# Stepwise substitutions in a minibinder against a bacterial pathogenicity island protein

Target, a bacterial pathogenicity island protein (possibly one domain of it): MIKKIKDIIKLEVNYLNRIDKDNTDNDGIILKANNNVNLPNEDNEAYVEIIFTMRSVESNSWENEKNKKRILDDENDQNIIGKLRVNYKIICDFSTEREEKMRDALLEIIEPYFRKEVETLLSNMKLPNFILPYRFWENEDN

Starting binder: MSRERLQRLIQLVAEFFASPEAFAELLADVPPAARPDVPYMFRLRDSGELEAYAIYADPDEEAQ

In silico complex, binder last:
């Protein structure tokens, strides 16, 4: 369990905005968020990386994209119109806890900070803001 | 897709995410373990309706 948050440090922010790229044949979008969590070490330091990707979808490819079983991240994918990668360092007091619950707690702590970064990306793309859903802390059956 | 059409699509996505019922229905068939990494796919139909899907790998199909 995380007992007290002492500091949250944004180590790195990378924005990619391709809103001006010509994608006239596209009629849809795929939104994806990935995370990588390093649990607190002996120095009470945890790290969270979150990657948010906005990828346009061509009209001809809709059914193929819908039927894919897995969306792979490809930095060279020219249909990526927006991408955000953020690394956070969290300095905290913690007690022994199951790794899954600790991971969820760290993601919950970072969520408001990451939402601000998503808002910045959308604003820079001249798009309406939205609030990412709370899928990172959704538990399996209790 | 025009800039205006993309803005309309994202506005509908925002409204979709603001509806807990709509989002829960989208995820109803997605296993909880898959949910943190599930991509969401959205398209604006010519009718103006939002088309939404959650895309995930079925564990049983991966085992084949």
């Amino acid at each position: 369990m995380i007992k007290k948050i002492k500091d949250i440090i944004k180590l790195e922010v990378n924005y990619l905005n391709r809103i001006d790229k010509d994608n006239t044949d596209n009629d849809g979008i795929i939104l994806k968020a990935n995370n990588n969590v390093n649990l607190p070490n002996e120095d009470n330091e945890a790290y969270v990386e979150i990657i948010f990707t906005m990828r346009s979808v061509e009209s001809n490819s809709w059914e193929n994209e819908k039927n894919k079983k897995r969306i792979l991240d490809d930095e060279n994918d020219q249909n990526i119109i927006g991408k955000l990668r953020v690394n956070y360092k969290i300095i905290c007091d913690f007690s022994t806890e199951r790794e899954e619950k600790m991971r969820d707690a760290l993601l919950e702590i970072i969520e408001p900070y990451f939402r601000k970064e998503v808002e910045t990306l959308l604003s820079n793309m001249k798009l309406p803001n939205f609030i990412l859903p709370y899928r990172f802390w959704e538990n399996e059956d209790n | 897709m025009s800039r205006e059409r993309l803005q309309r699509l994202i506005q509908l996505v925002a409204e979709f995410f603001a509806s807990p019922e709509a989002f829960a229905e989208l995820l109803a068939d997605v296993p909880p373990a898959a949910r943190p990494d599930v991509p969401y796919m959205f398209r604006l139909r010519d009718s103006g309706e939002l088309e939404a899907y959650a895309i995930y790998a079925d564990p049983d199909e991966e085992a084949q």

All structures and outcomes here were predicted by computation, not measured.

## Step 1: F17S+P39I+R43P

With F17S+P39I+R43P, predicted binding got far worse. Binder S17 gave up packing against target L31, F130 and P133 for contact with I131, while binder P43 lost target D27 and W62. Binder I39 traded target I71 for I30. Removing the large side chains was probably the main cost.

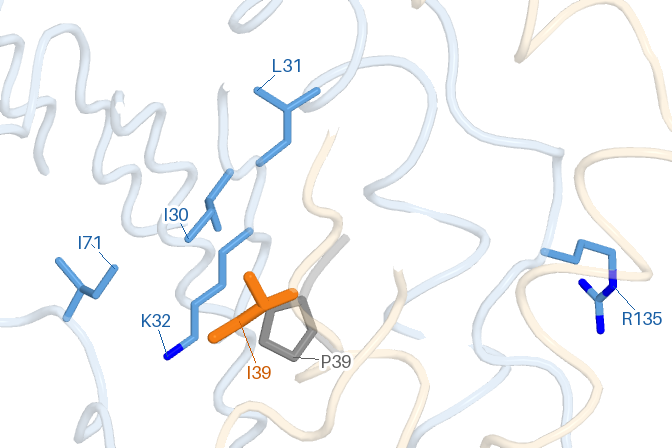
P39I near target I30, K32 and I71, with the old side chain gray, the new one orange and target residues blue. Throughout, dashed lines are the polar contacts of just the one model drawn; only those that persist from model to model count as bonds in the text.

## Step 2: P32V+D37E+F42W

Under P32V+D37E+F42W, the modelled interaction was essentially unaffected, so the starting design stayed. Binder W42 kept the strand's backbone hydrogen bond to target I29 and its packing against I29 and L31, suggesting room for a larger ring. The two loop positions had only grazed the target anyway.

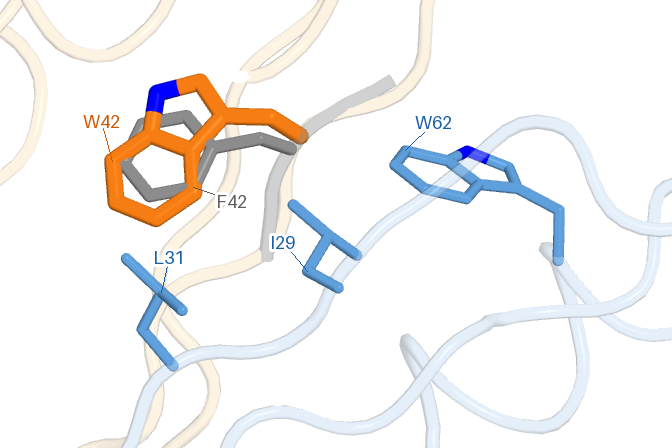
F42W beside target I29, L31 and W62.

## Step 3: F23K+Y53H

Relative to the start, F23K+Y53H made the predicted interaction stronger, and both were carried forward. In the binder's second helix, F23 had rested against target P133, whereas K23 hydrogen-bonded to the backbone of target R135, F136 and E138. Binder H53 still met target W62 and K66. Lysine's amine suits backbone carbonyls, which may explain the gain, though neither substitution was tried alone.

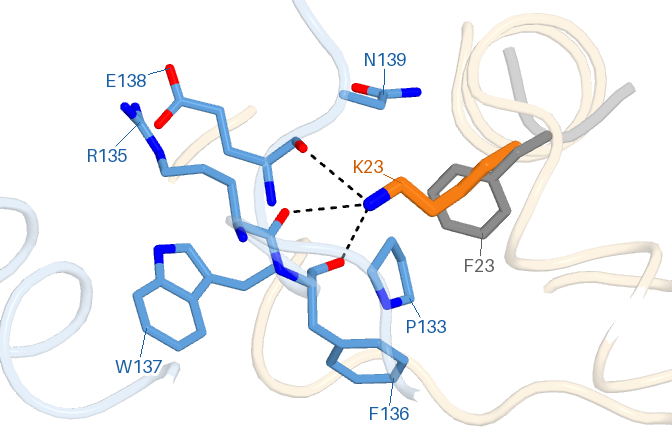
F23K with target P133, R135, F136 and E138.

## Step 4: F17Y+R43W+H53Y

F17Y+R43W+H53Y sharply weakened predicted affinity. Binder W43 still lay against target D27 and W62 but lacked the charge for arginine's salt bridge to D27. Binder Y17 kept its partners, and Y53 traded target K66 for a hydrogen bond to K68. Binder M1 also lost backbone hydrogen bonds to target N23 and N26.

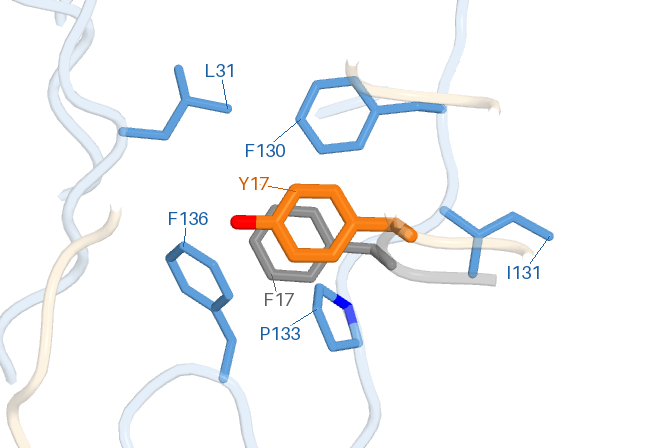
F17Y among target F130, P133 and F136.

## Step 5: Q7R+R35E+M41R

Q7R+R35E+M41R looked like a far worse binder in the predictions than the best design so far. Binder R41 gained a salt bridge to target E65 but lost V57 and K66, possibly because charge suits this partly hydrophobic patch poorly. Binder positions 7 and 35 lost their hydrogen bonds to target K126 and N139, respectively.

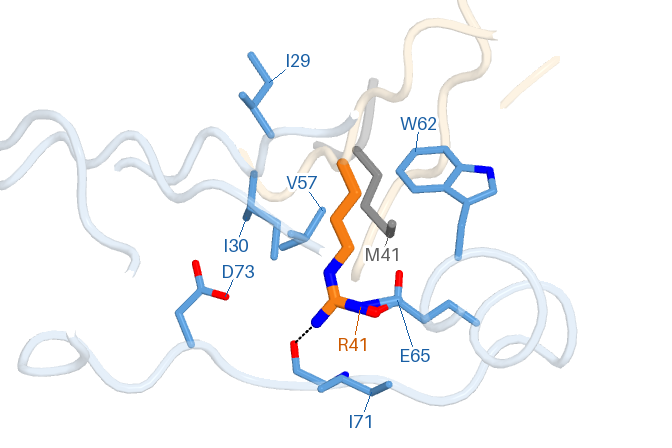
M41R near target I30, V57, W62 and E65.

## Step 6: M41Q+R43Y+E51D

For M41Q+R43Y+E51D, computed affinity was much lower. Binder Q41 hydrogen-bonded to target S61 but left W62, and the binder's shorter D51 hardly reached that ring. Binder Y43 could not keep the salt bridge to target D27. Uncovering the tryptophan plausibly contributed.

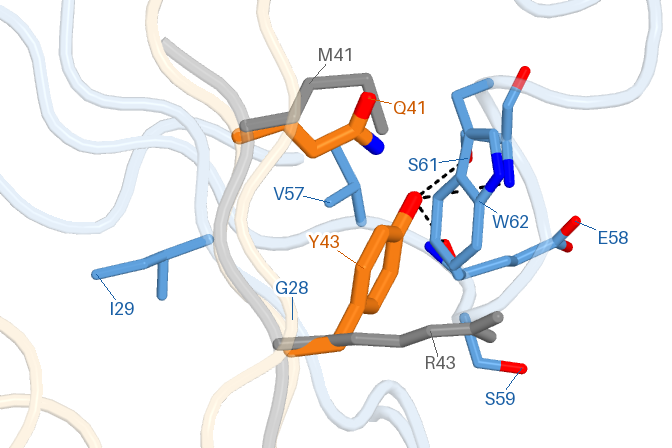
M41Q and R43Y near target V57, S59, S61 and W62.

## Step 7: F17Y+R43K+E62K

When it came to F17Y+R43K+E62K, predicted binding got worse. Binder K43, though still positive, lost the salt bridge to target D27 and the contact with W62, hydrogen-bonding to S59 instead. Binder K62 came away from target K69, perhaps through charge repulsion, while binder Y17 kept its neighbours.

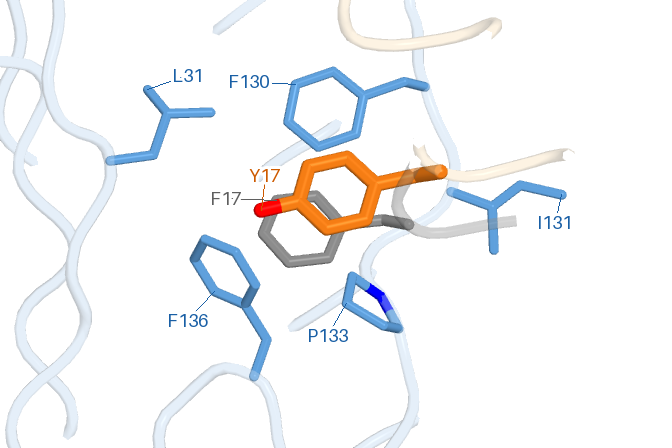
F17Y beside target L31, F130, P133 and F136.

## Step 8: K23R+L27M+F42N

Under K23R+L27M+F42N, the modelled interaction was strongly disfavoured. No reliable binding arrangement emerged, so the new contacts could not be read. Binder F42 had lain against target I29 and L31, and a small polar asparagine was probably a poor match for them.

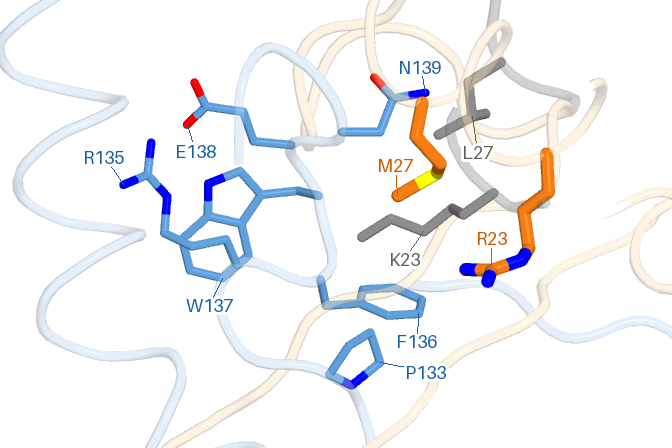
K23R and L27M, laid onto the earlier design's pose, near target R135, F136, E138 and N139.

## Step 9: D37M+A63S

Relative to the best design so far, D37M+A63S left the predicted interaction about equally strong, and neither was kept. Binder M37 reached target W137 without evident benefit, and binder position 63 had no lasting contact before or after.

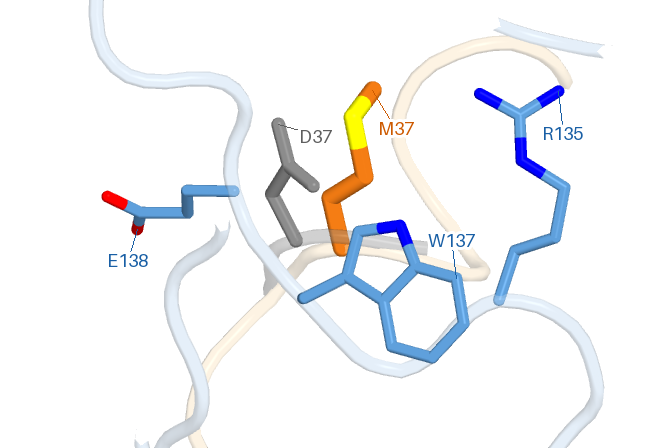
D37M near target R135, W137 and E138, with the old binder laid onto the new pose.

## Step 10: F42N+A57L

F42N+A57L greatly weakened expected affinity, and again the binder could not be placed reliably. Binder A57 had touched target K69, but F42N was the substitution shared with step 8. That points to the ring against target I29 and L31 as an anchor, although it may also support the binder's fold.

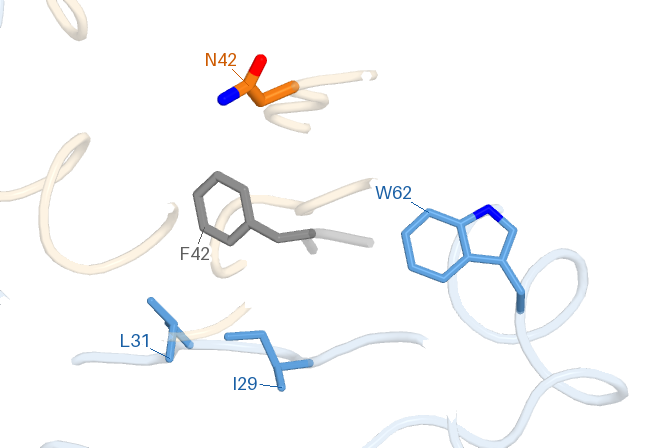
F42N, laid onto the earlier design's pose, beside target I29 and L31.

## Step 11: R3I+Q11E+A63S

R3I+Q11E+A63S looked neither better nor worse in the predictions and was not kept. Binder I3 met target I19 as arginine had, suggesting that nonpolar carbons sufficed there. Binder E11 settled against target P128, and binder S63 stayed off the interface.

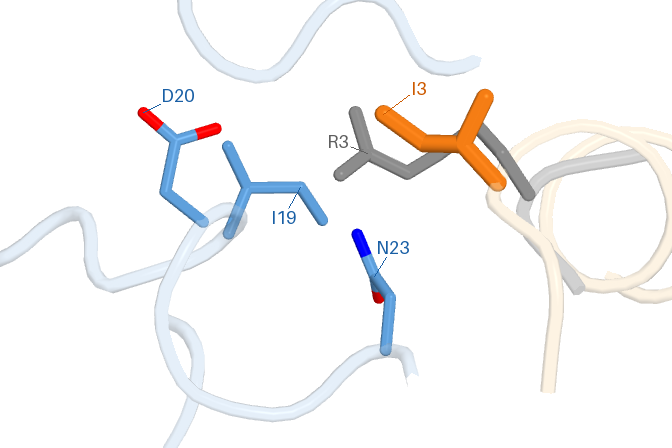
R3I near target I19, D20 and N23.

## Step 12: P39N+M41F+I55L

For P39N+M41F+I55L, predicted affinity was higher, and all three were carried forward. Binder F41 kept target I30, V57 and W62 while exchanging E65 and K66 for G28 and S59. Binder L55 moved from target I71 to I30, W62 and K68, and binder N39 also reached target I30. Together they seemed to cover this hydrophobic patch more fully.

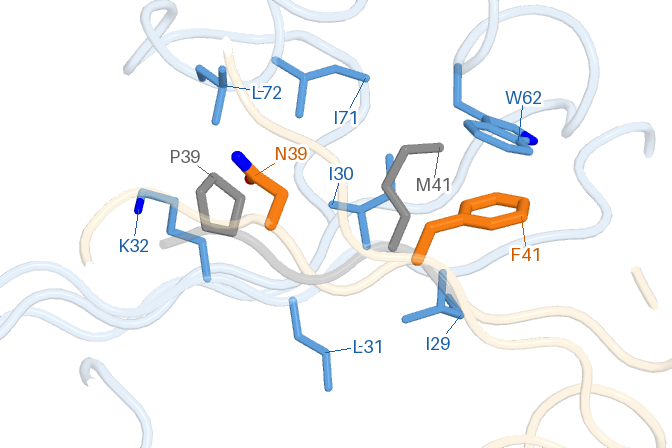
M41F and P39N with target I30, K32, W62 and L72.

## Step 13: K23Y+P36G+A57I

With K23Y+P36G+A57I, predicted binding got better, making this the best design so far. Binder P36 had only brushed the target, but G36 hydrogen-bonded through its backbone to target E138 and N139, and binder P32 gained a backbone bond to target E140. Glycine's flexibility may have let these loops pair.

Binder I57 lay along target K69, R70 and I71, where alanine had made little contact. Binder Y23 exchanged lysine's hydrogen bonds for packing against target P133, so those bonds were dispensable in this combination.

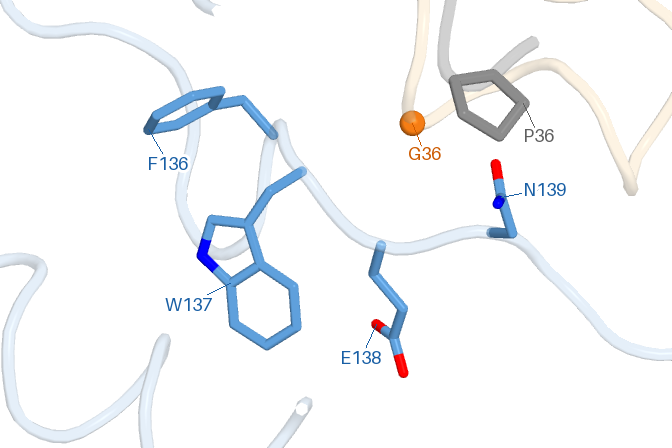
P36G beside target W137, E138 and N139.

## Step 14: A14V+R35N+G36L

Under A14V+R35N+G36L, the modelled interaction was heavily disfavoured. Binder N35 lost the salt bridge to target E140, and binder L36 lost the backbone bonds to target E138 and N139. Binder V14 still met target F130, making the loop the likelier cause.

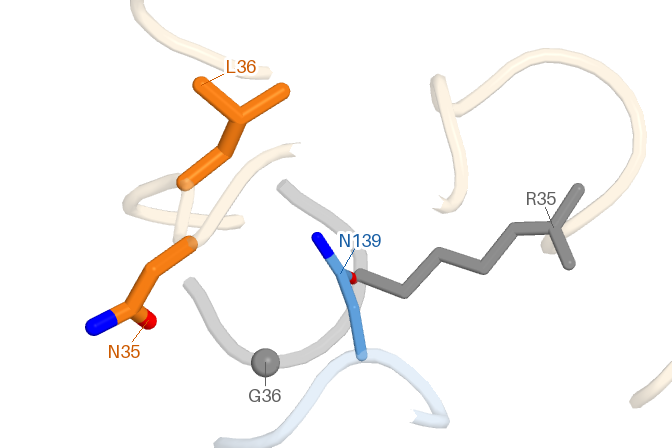
G36L and R35N near target N139, with the old binder laid onto the new pose.

## Step 15: N39P+F41E+I57V

Relative to the best design so far, N39P+F41E+I57V made the predicted interaction far weaker. Binder E41 kept target I30 but lost V57 and W62, consistent with a carboxylate being unwelcome there. Binder P39 lost target I30, and binder V57 touched target K68 instead of K69, R70 and I71.

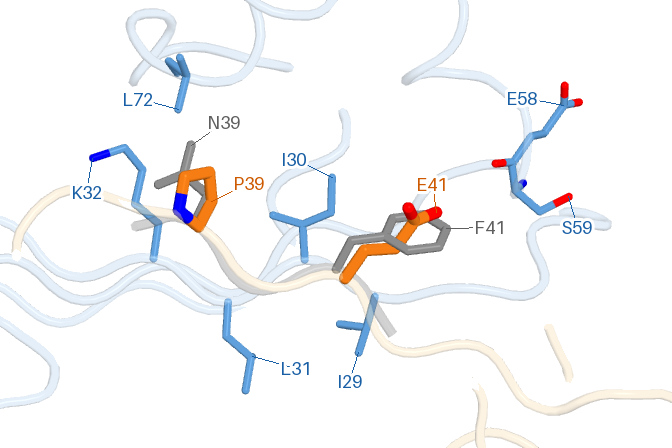
F41E and N39P near target I30, K32 and L72.

## Step 16: G36L+A54V

G36L+A54V severely weakened computed affinity. Binder L36 found target W137 but gave up the backbone bonds to E138 and N139. Binder position 54 made no lasting contact either way, so losing glycine was the likelier cause, though V54 could have disturbed the fold.

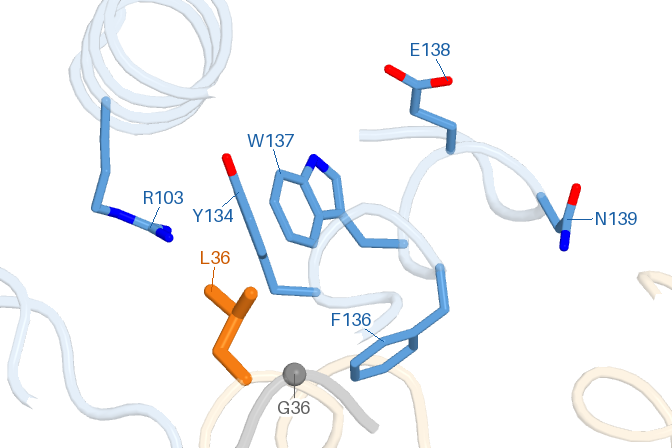
G36L with target W137, E138 and N139.

## Step 17: R35E+L55K

R35E+L55K looked like a much poorer binder in the predictions. Reversing the charge at binder position 35 removed the salt bridge to target E140. Binder K55 left target W62 for backbone hydrogen bonds to N67 and K68, which apparently did not make up for the losses.

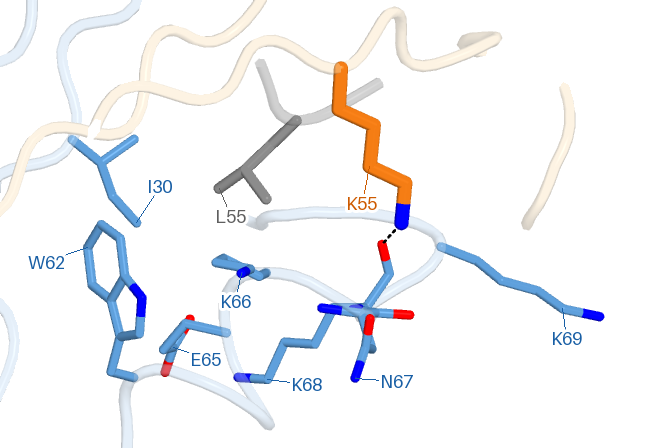
L55K near target W62, N67 and K68.

## Step 18: Y23F+A24R+G36D

For Y23F+A24R+G36D, predicted affinity was lower. Binder F23 kept target P133 and added F136, while binder R24 only grazed target N139. Binder D36, like leucine before it, lost the backbone bonds to target E138 and N139, again suggesting that the loop needed glycine.

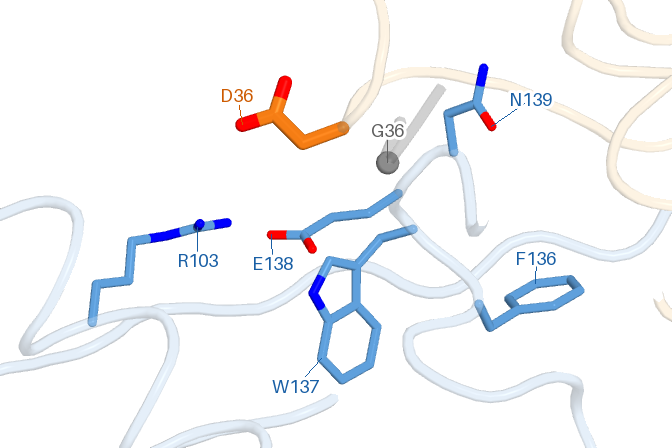
G36D beside target W137, E138 and N139.

## The final design and what the target favours

The best design overall came from step 13. It differed from the start by F23Y+P36G+P39N+M41F+Y53H+I55L+A57I and was predicted to bind far better.

Final sequence: MSRERLQRLIQLVAEFFASPEAYAELLADVPPAARGDVNYFFRLRDSGELEAHALYIDPDEEAQ

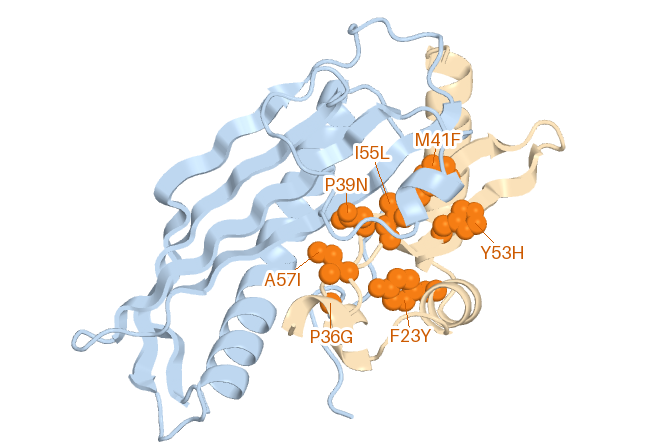
The final complex, with the target pale blue, the binder pale orange and side chains that differ from the start as orange spheres.

The predictions favour a binder strand whose Y40 and F42 pair with the backbone of target L31 and I29, with an aromatic ring at binder position 42. They favour hydrophobic binder residues on the surrounding patches: F41 and L55 around target W62, I57 along target K69 to I71, and I10 and F17 on target F130. At the edges, they favour binder R43 beside target D27, and binder R35 and G36 against the target's acidic E138 to E140 stretch.

The substitutions to avoid appear to be polar or charged residues at binder positions 41, 42 and 55, a small polar residue at 17, and replacements of R35, G36 or R43. New hydrogen bonds or salt bridges did not rescue variants that lost the packing at positions 41 or 55. Because substitutions always came in groups, each preference remains an inference.